User: The target is large ribosomal subunit protein uL29 from Acidovorax sp.

Target sequence: MTKSAELRQKDVAGLEAEIKSLQKAHFGLRMQKATQQLGNTATLKATRRDIARAKTILAEKQAAK

Starting antibody Fv, with the heavy chain (HC) and light chain (LC) each numbered sequentially: VH: EVQLVESGGGLVQPGRSLRLSCAASGFTSDDDYTHWARQVPGKGLEWVSGIWSYGIFAEYADSVKGRFAMSRDNAKNSLYLEMNSLRTEDTALYYCAKEFFFDTPDTVYYTSVWGQGTTVTVSS VL: DIQMTQSPSSLSASVGDRVTITCRASQSVISFYSWYQQKPGKAPKLLINSVSTLQSGVPPWFSGSGSGTDFTLTISSLQPEDFATYYCQQLTDDSWTFGQGTKVEIK

The two are predicted to dock like this:
């Protein structure tokens, strides 16, 4: 199952919780990079993309009436 | 050049409501943190509330939780602070501020822009 | 909320003096640490972000250091224009916290 398919299985509340969790993870990775403790900077980019994907799907679900 | 302009301050009685506005211009990044801070005359800076550009919920200082609500109008590049059940200790100069984040290959850098503030006076 | 405790609350110094302001966070959390300068009647101005990174246009006699919960702003040679109040600041994923401020007066 793709990441988009996994996200689309969530309801609005589930997507909101996922976005908040991803935001916290993104902040942690950003701080690790700023202190030069982040060995794999690709995870920061991937997390940013996951946030964008989740927000797009949330907007689609909120528009579906 | 990013500029922030606060408005909506004034004199109001305890228990009443007021809505502050922050208009942003010169927008240069979609990766920012936007917040309200306040300064009581003769005292230091106090954070009030803030929201990440990629977040969906605002966070609040304990002193204002349940009374203040922060919102955005993206079409107008504006932020709002709805202040309800105002108390005399809410009297302050209120600033709007933004932190813009930039990722370089080696590190994360950010910079900060502040407005000039709008005064709220809560008095009988 | 996390507390940021600055020391000293105020100080007086002469032009050319080395000035050190310290700041302690009440707990170690994932956060960014910054220093702000505020002159009377003006909005705060960011001097240093991420513990030690000077902002553009900030004079080279400012520096920042620290780790864990303890952070320091140093003014290696105080100038007349450095009369101001200085704040440390911590940004987390869900809060933004200032220290109580340090007023620097020039004799």
């Amino acid at each position: 199952m793709t990441k988009s398919a996994e996200l689309r299985q969530k309801d609005v509340a589930g997507l909101e919780a996922e976005i908040k969790s991803l935001q916290k993870a993104h902040f942690g990775l950003r701080m690790q990079k700023a202190t030069q403790q982040l060995g794999n900077t690709a995870t920061l980019k991937a997390t940013r993309r996951d946030i964008a994907r989740a927000k797009t799907i949330l907007a689609e679900k909120q528009a579906a009436k | 050049e990013v500029q922030l302009v606060e408005s909506g301050g004034g004199l109001v009685q305890p228990g009443r409501s007021l809505r502050l506005s922050c208009a942003a211009s010169g927008f240069t990044s979609d990766d920012d943190y936007t917040h309200w801070a306040r300064q009581v005359p003769g005292k230091g800076l106090e954070w009030v509330s803030g929201i990440w550009s990629y977040g969906i919920f605002a966070e609040y200082a304990d002193s204002v939780k349940g009374r203040f609500a922060m919102s955005r109008d993206n079409a107008k590049n504006s932020l709002y602070l709805e202040m309800n059940s105002l108390r005399t200790e809410d009297t302050a100069l209120y600033y709007c501020a933004k932190e813009f984040f930039f990722d370089t290959p080696d590190t994360v850098y950010y910079t900060s822009v502040w407005g000039q503030g709008t005064t709220v006076t809560v008095s009988s | 909320d996390i507390q940021m405790t600055q020391s000293p609350s105020s100080l007086s110094a002469s032009v050319g003096d080395r000035v050190t302001i310290t700041c302690r966070a009440s707990q170690s959390v994932i956060s960014f640490y910054s220093w702000y300068q505020q002159k009377p009647g003006k909005a705060p101005k960011l001097l240093i972000n991420s513990v030690s990174t000077l902002q553009s246009g900030v004079p080279p006699w400012f520096s920042g250091s620290g780790s864990g919960t303890d952070f320091t702003l140093t003014i290696s040679s105080l100038q007349p224009e450095d009369f101001a109040t200085y704040y440390c600041q911590q940004l987390t994923d869900d809060s933004w916290t200032f220290g109580q401020g340090t007023k620097v007066e020039i004799k």

Reply: All structures and effects on binding described here come from computational prediction, not from laboratory measurement.

User: What does HC W52F do?

Reply: It is predicted to be helpful, and this variant becomes the working design. In CDR-H2, the tryptophan lies against target F27, whereas the smaller phenylalanine only grazes target Q23. HC Y33 now reaches target F27 and HC F57 meets target K20, while contacts with target Q23, R30 and G28 drop away elsewhere. The smaller ring may let neighboring residues settle differently against the helix.

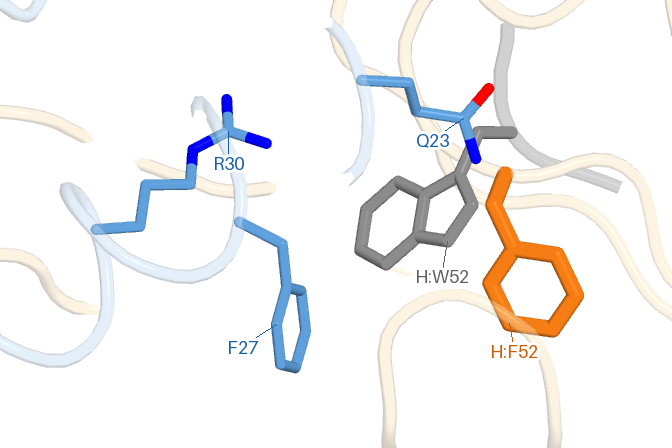
HC W52F near target Q23, F27 and R30, with the old side chain gray, the new one orange and target residues blue. In every panel, a dashed line is a polar contact in that particular model; the discussion ignores those that don't recur across predictions.

User: What about HC D32T and D106T with LC V29I?

Reply: The calculation disfavors this variant. HC 32 and LC 29 have no stable contact with the target before or after, and HC 106 only brushes target K33 and Q36 either way. The cost may be indirect: HC F52 gains target F27, but HC Y33 and LC I30 lose it, and HC Y54 leaves target R48.

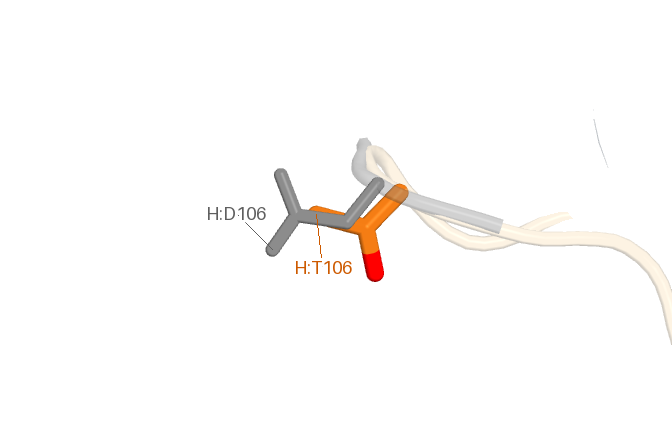
HC D106T, with no target residue close enough to be drawn.

User: And HC Y54N with LC S31P?

Reply: That pair is predicted to be very harmful, leaving no reliable binding pose. In the working design, HC Y54 rests against target H26, R48 and I51, hydrogen bonds to R48 and makes a backbone hydrogen bond with K55. LC S31 skims target F27 and M31. Asparagine gives up the broad ring and proline could distort CDR-L1, so either may be responsible.

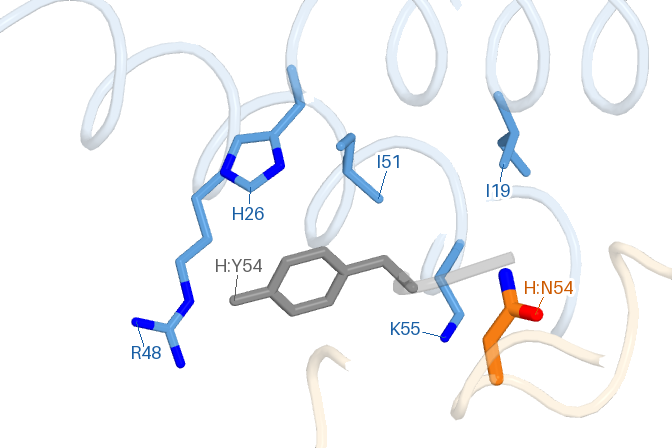
HC Y54N overlaid on the earlier design's pose, with target I19, H26, R48, I51 and K55.

User: How does LC D93F fare alone?

Reply: It is predicted to be harmless, with no clear gain, so it is not kept. The CDR-L3 aspartate touches target K24 and F27 and has a backbone hydrogen bond with Q23. Phenylalanine loses that bond but spreads across target K20, Q23, K24 and F27. The added nonpolar contact may roughly offset the lost polar one.

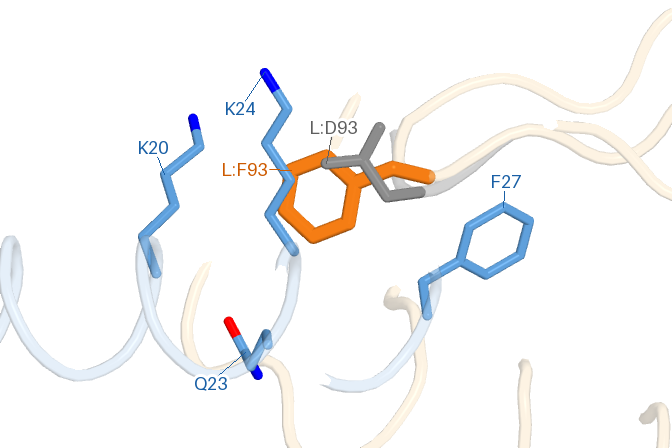
LC D93F beside target K20, Q23, K24 and F27.

User: What happens with LC S31F and L91R?

Reply: They are disfavored by the calculation, and the complex has no dependable pose. LC L91 in CDR-L3 normally sits against target F27, while LC S31 lies at the fringe of target F27 and M31. A charged arginine could fit poorly in that nonpolar patch, or the phenylalanine could crowd it.

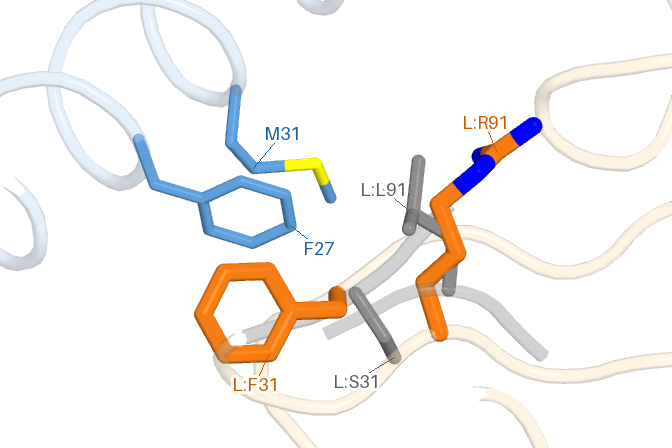
LC S31F and L91R overlaid on the earlier design's pose, with target F27 and M31.

User: How about HC D30Y with LC S31D?

Reply: The calculation strongly disfavors them and finds no trustworthy pose. HC D30 in CDR-H1 has no lasting target contact to lose, and LC S31 has only faint ones. Aspartate would bring a charge near the nonpolar target F27 and M31, but the existing contacts do little to explain so large a drop.

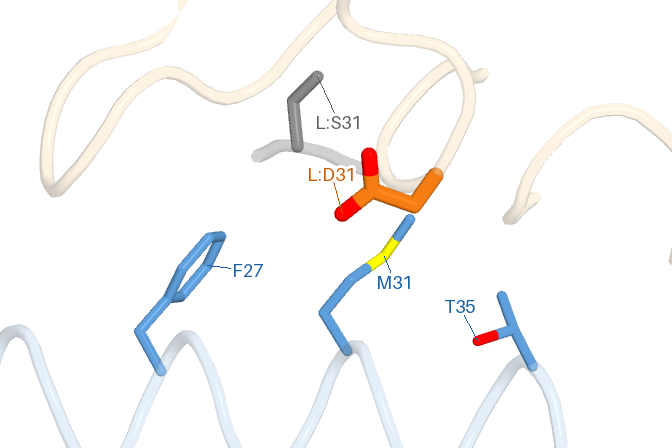
LC S31D overlaid on the earlier design's pose, with target F27, M31 and T35.

User: What if HC D106T, LC D93F and LC W96S are combined?

Reply: The combination is predicted to be neutral, and the working design stays. HC T106 forms a backbone hydrogen bond with target Q36, LC F93 again covers target K20, Q23, K24 and F27, and LC 96 has no steady contact as either residue. HC F52 replaces HC Y33 at target F27, and HC Y54 shifts from target H26 and R48 to Q23. These exchanges appear to balance.

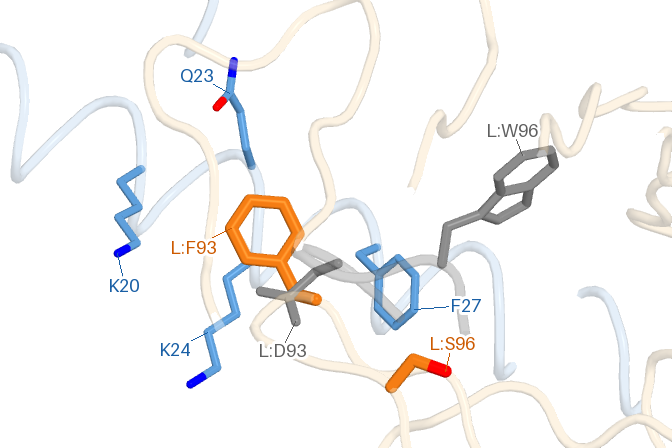
LC D93F and W96S, with target K20, Q23, K24 and F27.

User: And HC D32T and G55S with LC D93F?

Reply: This variant is favored by the calculation, and all three changes enter the working design. HC 32 still has no stable target contact. HC G55 has a backbone hydrogen bond with target Q23, which serine merely brushes; HC Y54 now contacts Q23 and makes such a bond, leaving target H26 and R48. HC F52 takes over target F27 from HC Y33, and LC F93 covers the same patch as before.

Much of this also appears in the previous, neutral variant, so the contacts don't explain the gain, and no single change can be credited.

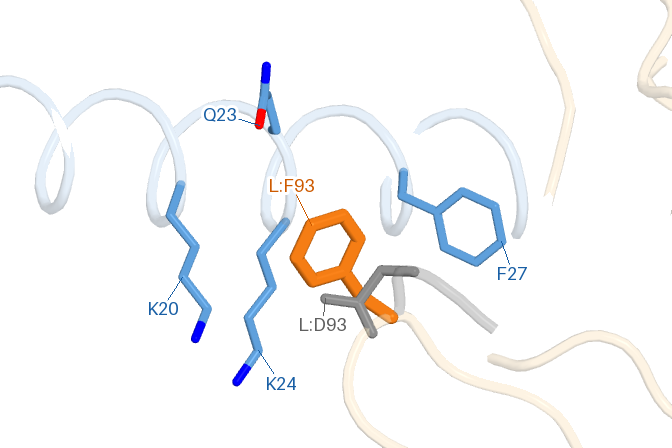
LC D93F alongside target K20, Q23, K24 and F27.

User: What do HC E59L, HC T107A and LC T92Y do?

Reply: Together they are predicted to be very harmful, with no convincing pose. HC E59 in CDR-H2 forms a salt bridge with target K20, which leucine cannot replace. HC T107 only skirts target K33, A34 and Q36, and LC T92 skirts target F27 and M31. The missing charge pair is a plausible cause, as is crowding by the tyrosine.

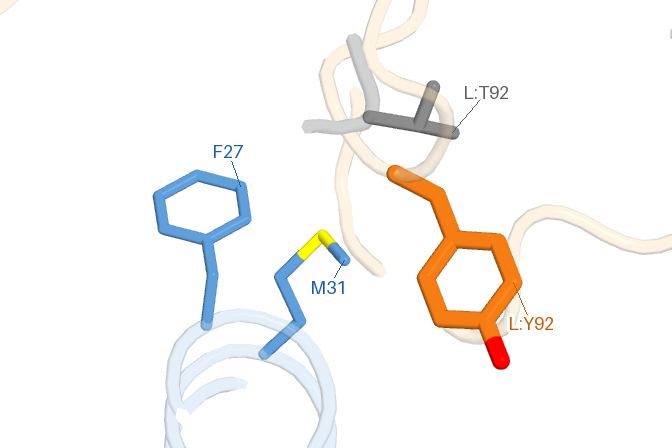
LC T92Y overlaid on the earlier design's pose, with target F27 and M31.

User: What about HC D103E with LC I30Q and F93E?

Reply: These are strongly disfavored by the calculation. In CDR-H3, HC D103 pairs with target R30, while the longer glutamate pairs with target K33 and R48 instead, and HC F101 picks up R30. LC I30 nestles against target M31 and Q32, but glutamine hardly reaches M31. LC E93 keeps target K24 and F27 and loses K20 and Q23. The new salt bridges seem not to make up for the lost contacts.

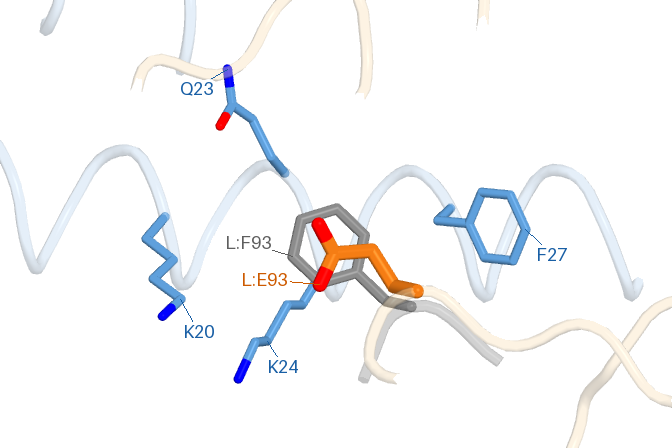
LC F93E with target K20, Q23, K24 and F27.

User: What does HC F101G do by itself?

Reply: It is predicted to be very harmful, and no reliable pose remains. This CDR-H3 phenylalanine rests against target F27. Glycine removes the ring and makes the backbone more flexible. Since this is the only change, the position clearly matters to the prediction, probably through aromatic contact, support for the loop, or both.

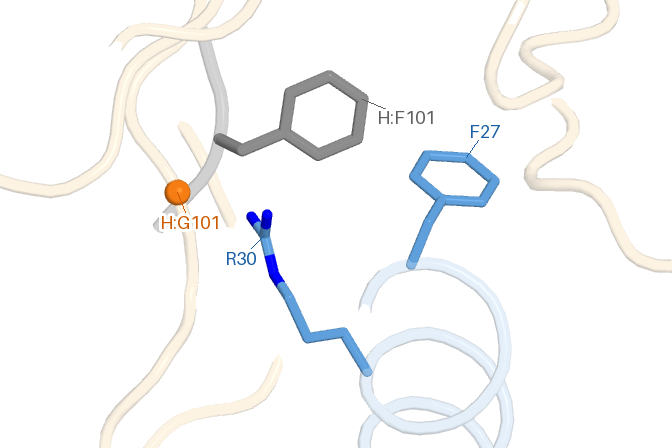
HC F101G near target F27 and R30.

User: And HC F101M with LC I30L?

Reply: The calculation strongly disfavors this pair. HC M101 contacts target R30 in place of F27. LC L30 keeps target M31 but trades Q32 for G28, and LC D94 stops leaning on target K24. Both replacements are hydrophobic, which suggests that shape matters too, though their effects cannot be separated.

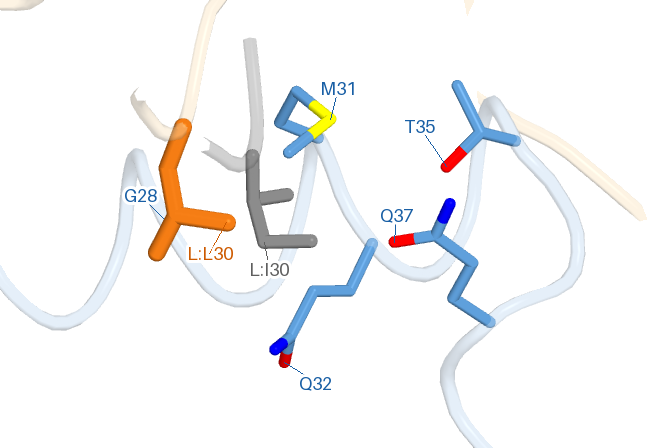
LC I30L with target G28, M31, Q32, T35 and Q37.

User: How does HC F57W compare?

Reply: It is predicted to be harmless but no better, so phenylalanine stays. Either ring in CDR-H2 lies against target E16 and K20, presumably along the carbon portions of their side chains. There seems to be room for the larger ring, but it finds no new partner.

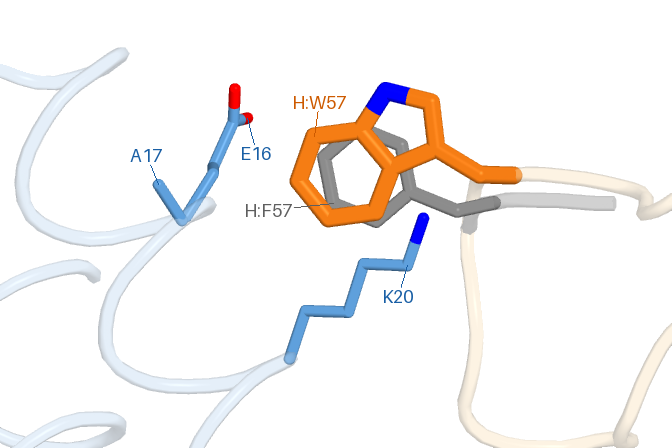
HC F57W beside target E16, A17 and K20.

User: What about LC S31M with LC W96S?

Reply: The pair is predicted to be helpful, and both changes join the working design. LC 31 only grazes target M31 and T35, as serine or as methionine, and LC 96 has no stable target contact either way. The contacts don't account for the improvement. A subtle adjustment of the light-chain loops is possible, but neither change is tested alone.

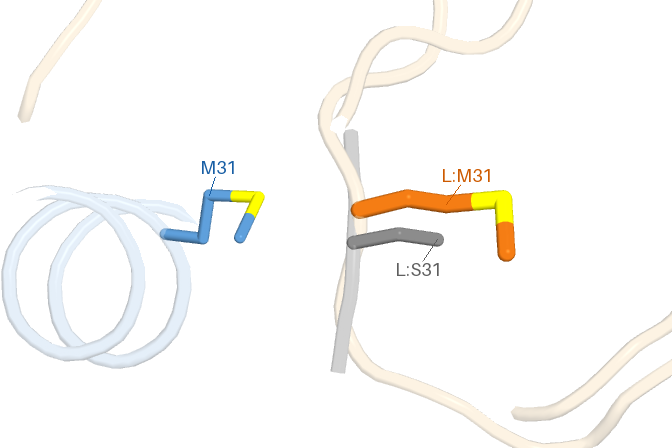
LC S31M near target M31.

User: What happens with HC D106V, LC I30E and LC T92K?

Reply: This variant is predicted to be very harmful and has no dependable pose. LC I30 normally fits against target M31 and Q32, while HC D106 only brushes target K33 and LC T92 brushes target F27 and M31. Two new charges beside that largely nonpolar patch could be costly, although the valine may contribute too.

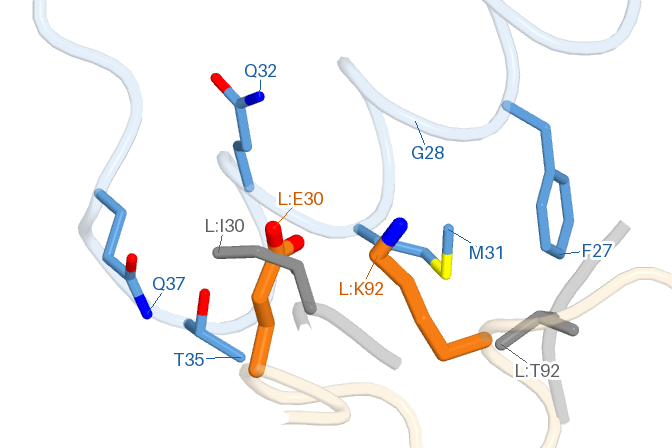
LC I30E and T92K overlaid on the earlier design's pose, with target F27, G28, M31, Q32, T35 and Q37.

User: And HC F101Y with LC L91I?

Reply: They are strongly disfavored by the calculation. Both original residues press against target F27. HC Y101 contacts target R30 instead, LC I91 scarcely reaches F27, and LC D94 no longer rests on target K24. An added hydroxyl and a moved branch are small chemical differences, so the fit around target F27 appears to be exacting.

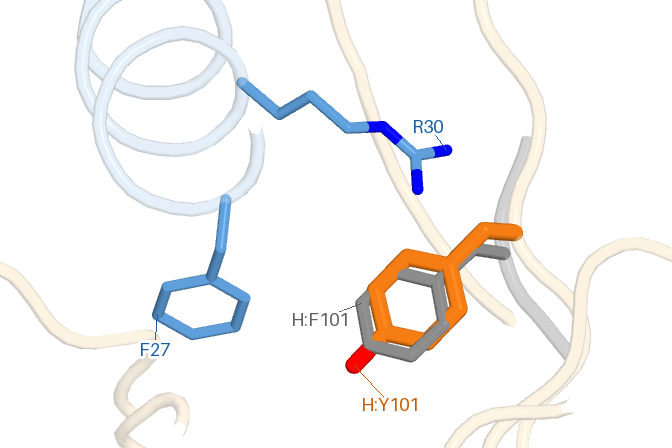
HC F101Y near target F27 and R30.

User: How do HC T107E and LC F93W fare?

Reply: The calculation strongly disfavors them. HC 107 goes from skimming target K33 and A34 to skimming only K33, and LC W93 retains target K20, K24 and F27 but loses Q23. CDR-H2 gains contacts with target I19, Q23 and H26, yet HC F101 and LC L91 both lose target F27, and LC I30 loses target Q32. The binder may be shifting away from its hold on target F27.

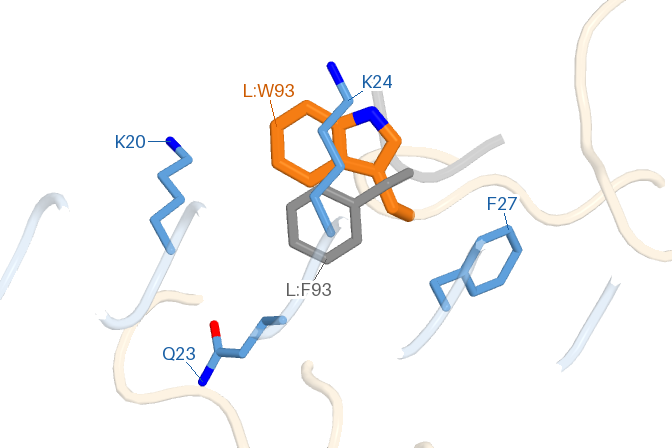
LC F93W with target K20, Q23, K24 and F27.

User: What about HC D31S with HC Y54F?

Reply: That pair is predicted to be very harmful. HC D31 in CDR-H1 forms a salt bridge with target R30, which serine reduces to a hydrogen bond. HC F54 keeps the tyrosine's contact and backbone hydrogen bond with target Q23, and HC V108 gains target A34. Losing the charge is the more visible explanation, but a role for the tyrosine hydroxyl cannot be excluded.

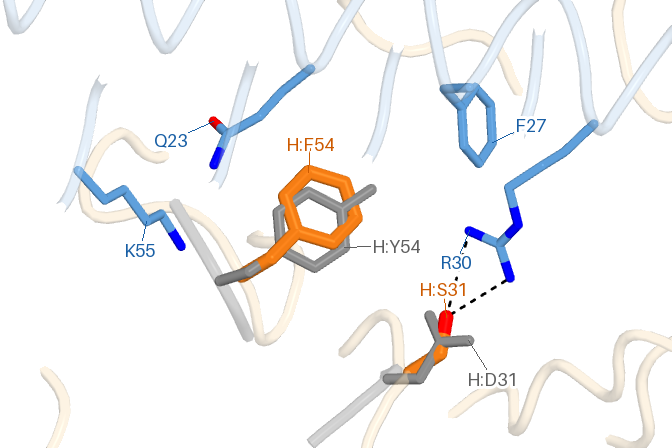
HC Y54F and D31S, with target Q23, F27, R30 and K55.

User: Which design is best overall?

Reply: The working design carrying HC D32T, W52F and G55S with LC S31M, D93F and W96S. The calculation strongly favors it over the start, with moderate confidence in its modelled interface.

Final sequence: VH: EVQLVESGGGLVQPGRSLRLSCAASGFTSDDTYTHWARQVPGKGLEWVSGIFSYSIFAEYADSVKGRFAMSRDNAKNSLYLEMNSLRTEDTALYYCAKEFFFDTPDTVYYTSVWGQGTTVTVSS VL: DIQMTQSPSSLSASVGDRVTITCRASQSVIMFYSWYQQKPGKAPKLLINSVSTLQSGVPPWFSGSGSGTDFTLTISSLQPEDFATYYCQQLTFDSSTFGQGTKVEIK

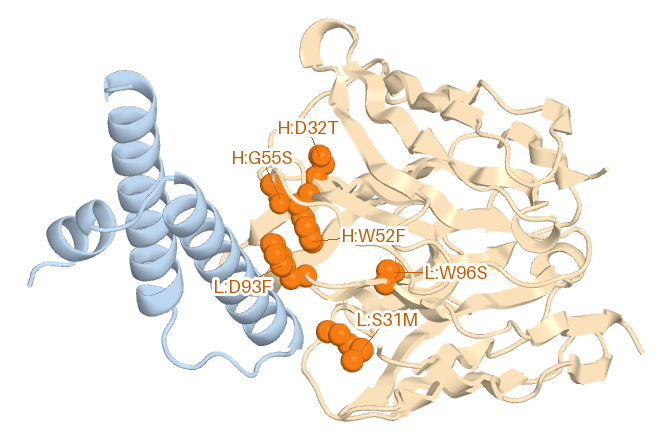
The whole final complex, with the target pale blue, the binder pale orange and side chains that differ from the start as orange spheres.

User: What does this target want from a binder?

Reply: The predictions favor a close nonpolar fit around target F27, supplied by HC F52, HC F101 and LC F32, L91 and F93, with LC I30 against target M31 and Q32. They favor keeping acidic partners for the surrounding positive charges: HC D31 and D103 for target R30, HC E59 for target K20 and LC D94 for target K24. HC Y54 meets target Q23, and either phenylalanine or tryptophan suits HC 57 beside target E16 and K20.

They disfavor replacing HC F101, giving up those salt bridges, or putting charge at LC 30, 91 or 92, near target F27 and M31. Apart from HC F101G, these warnings rest on combined changes, so the blame at any one position is uncertain.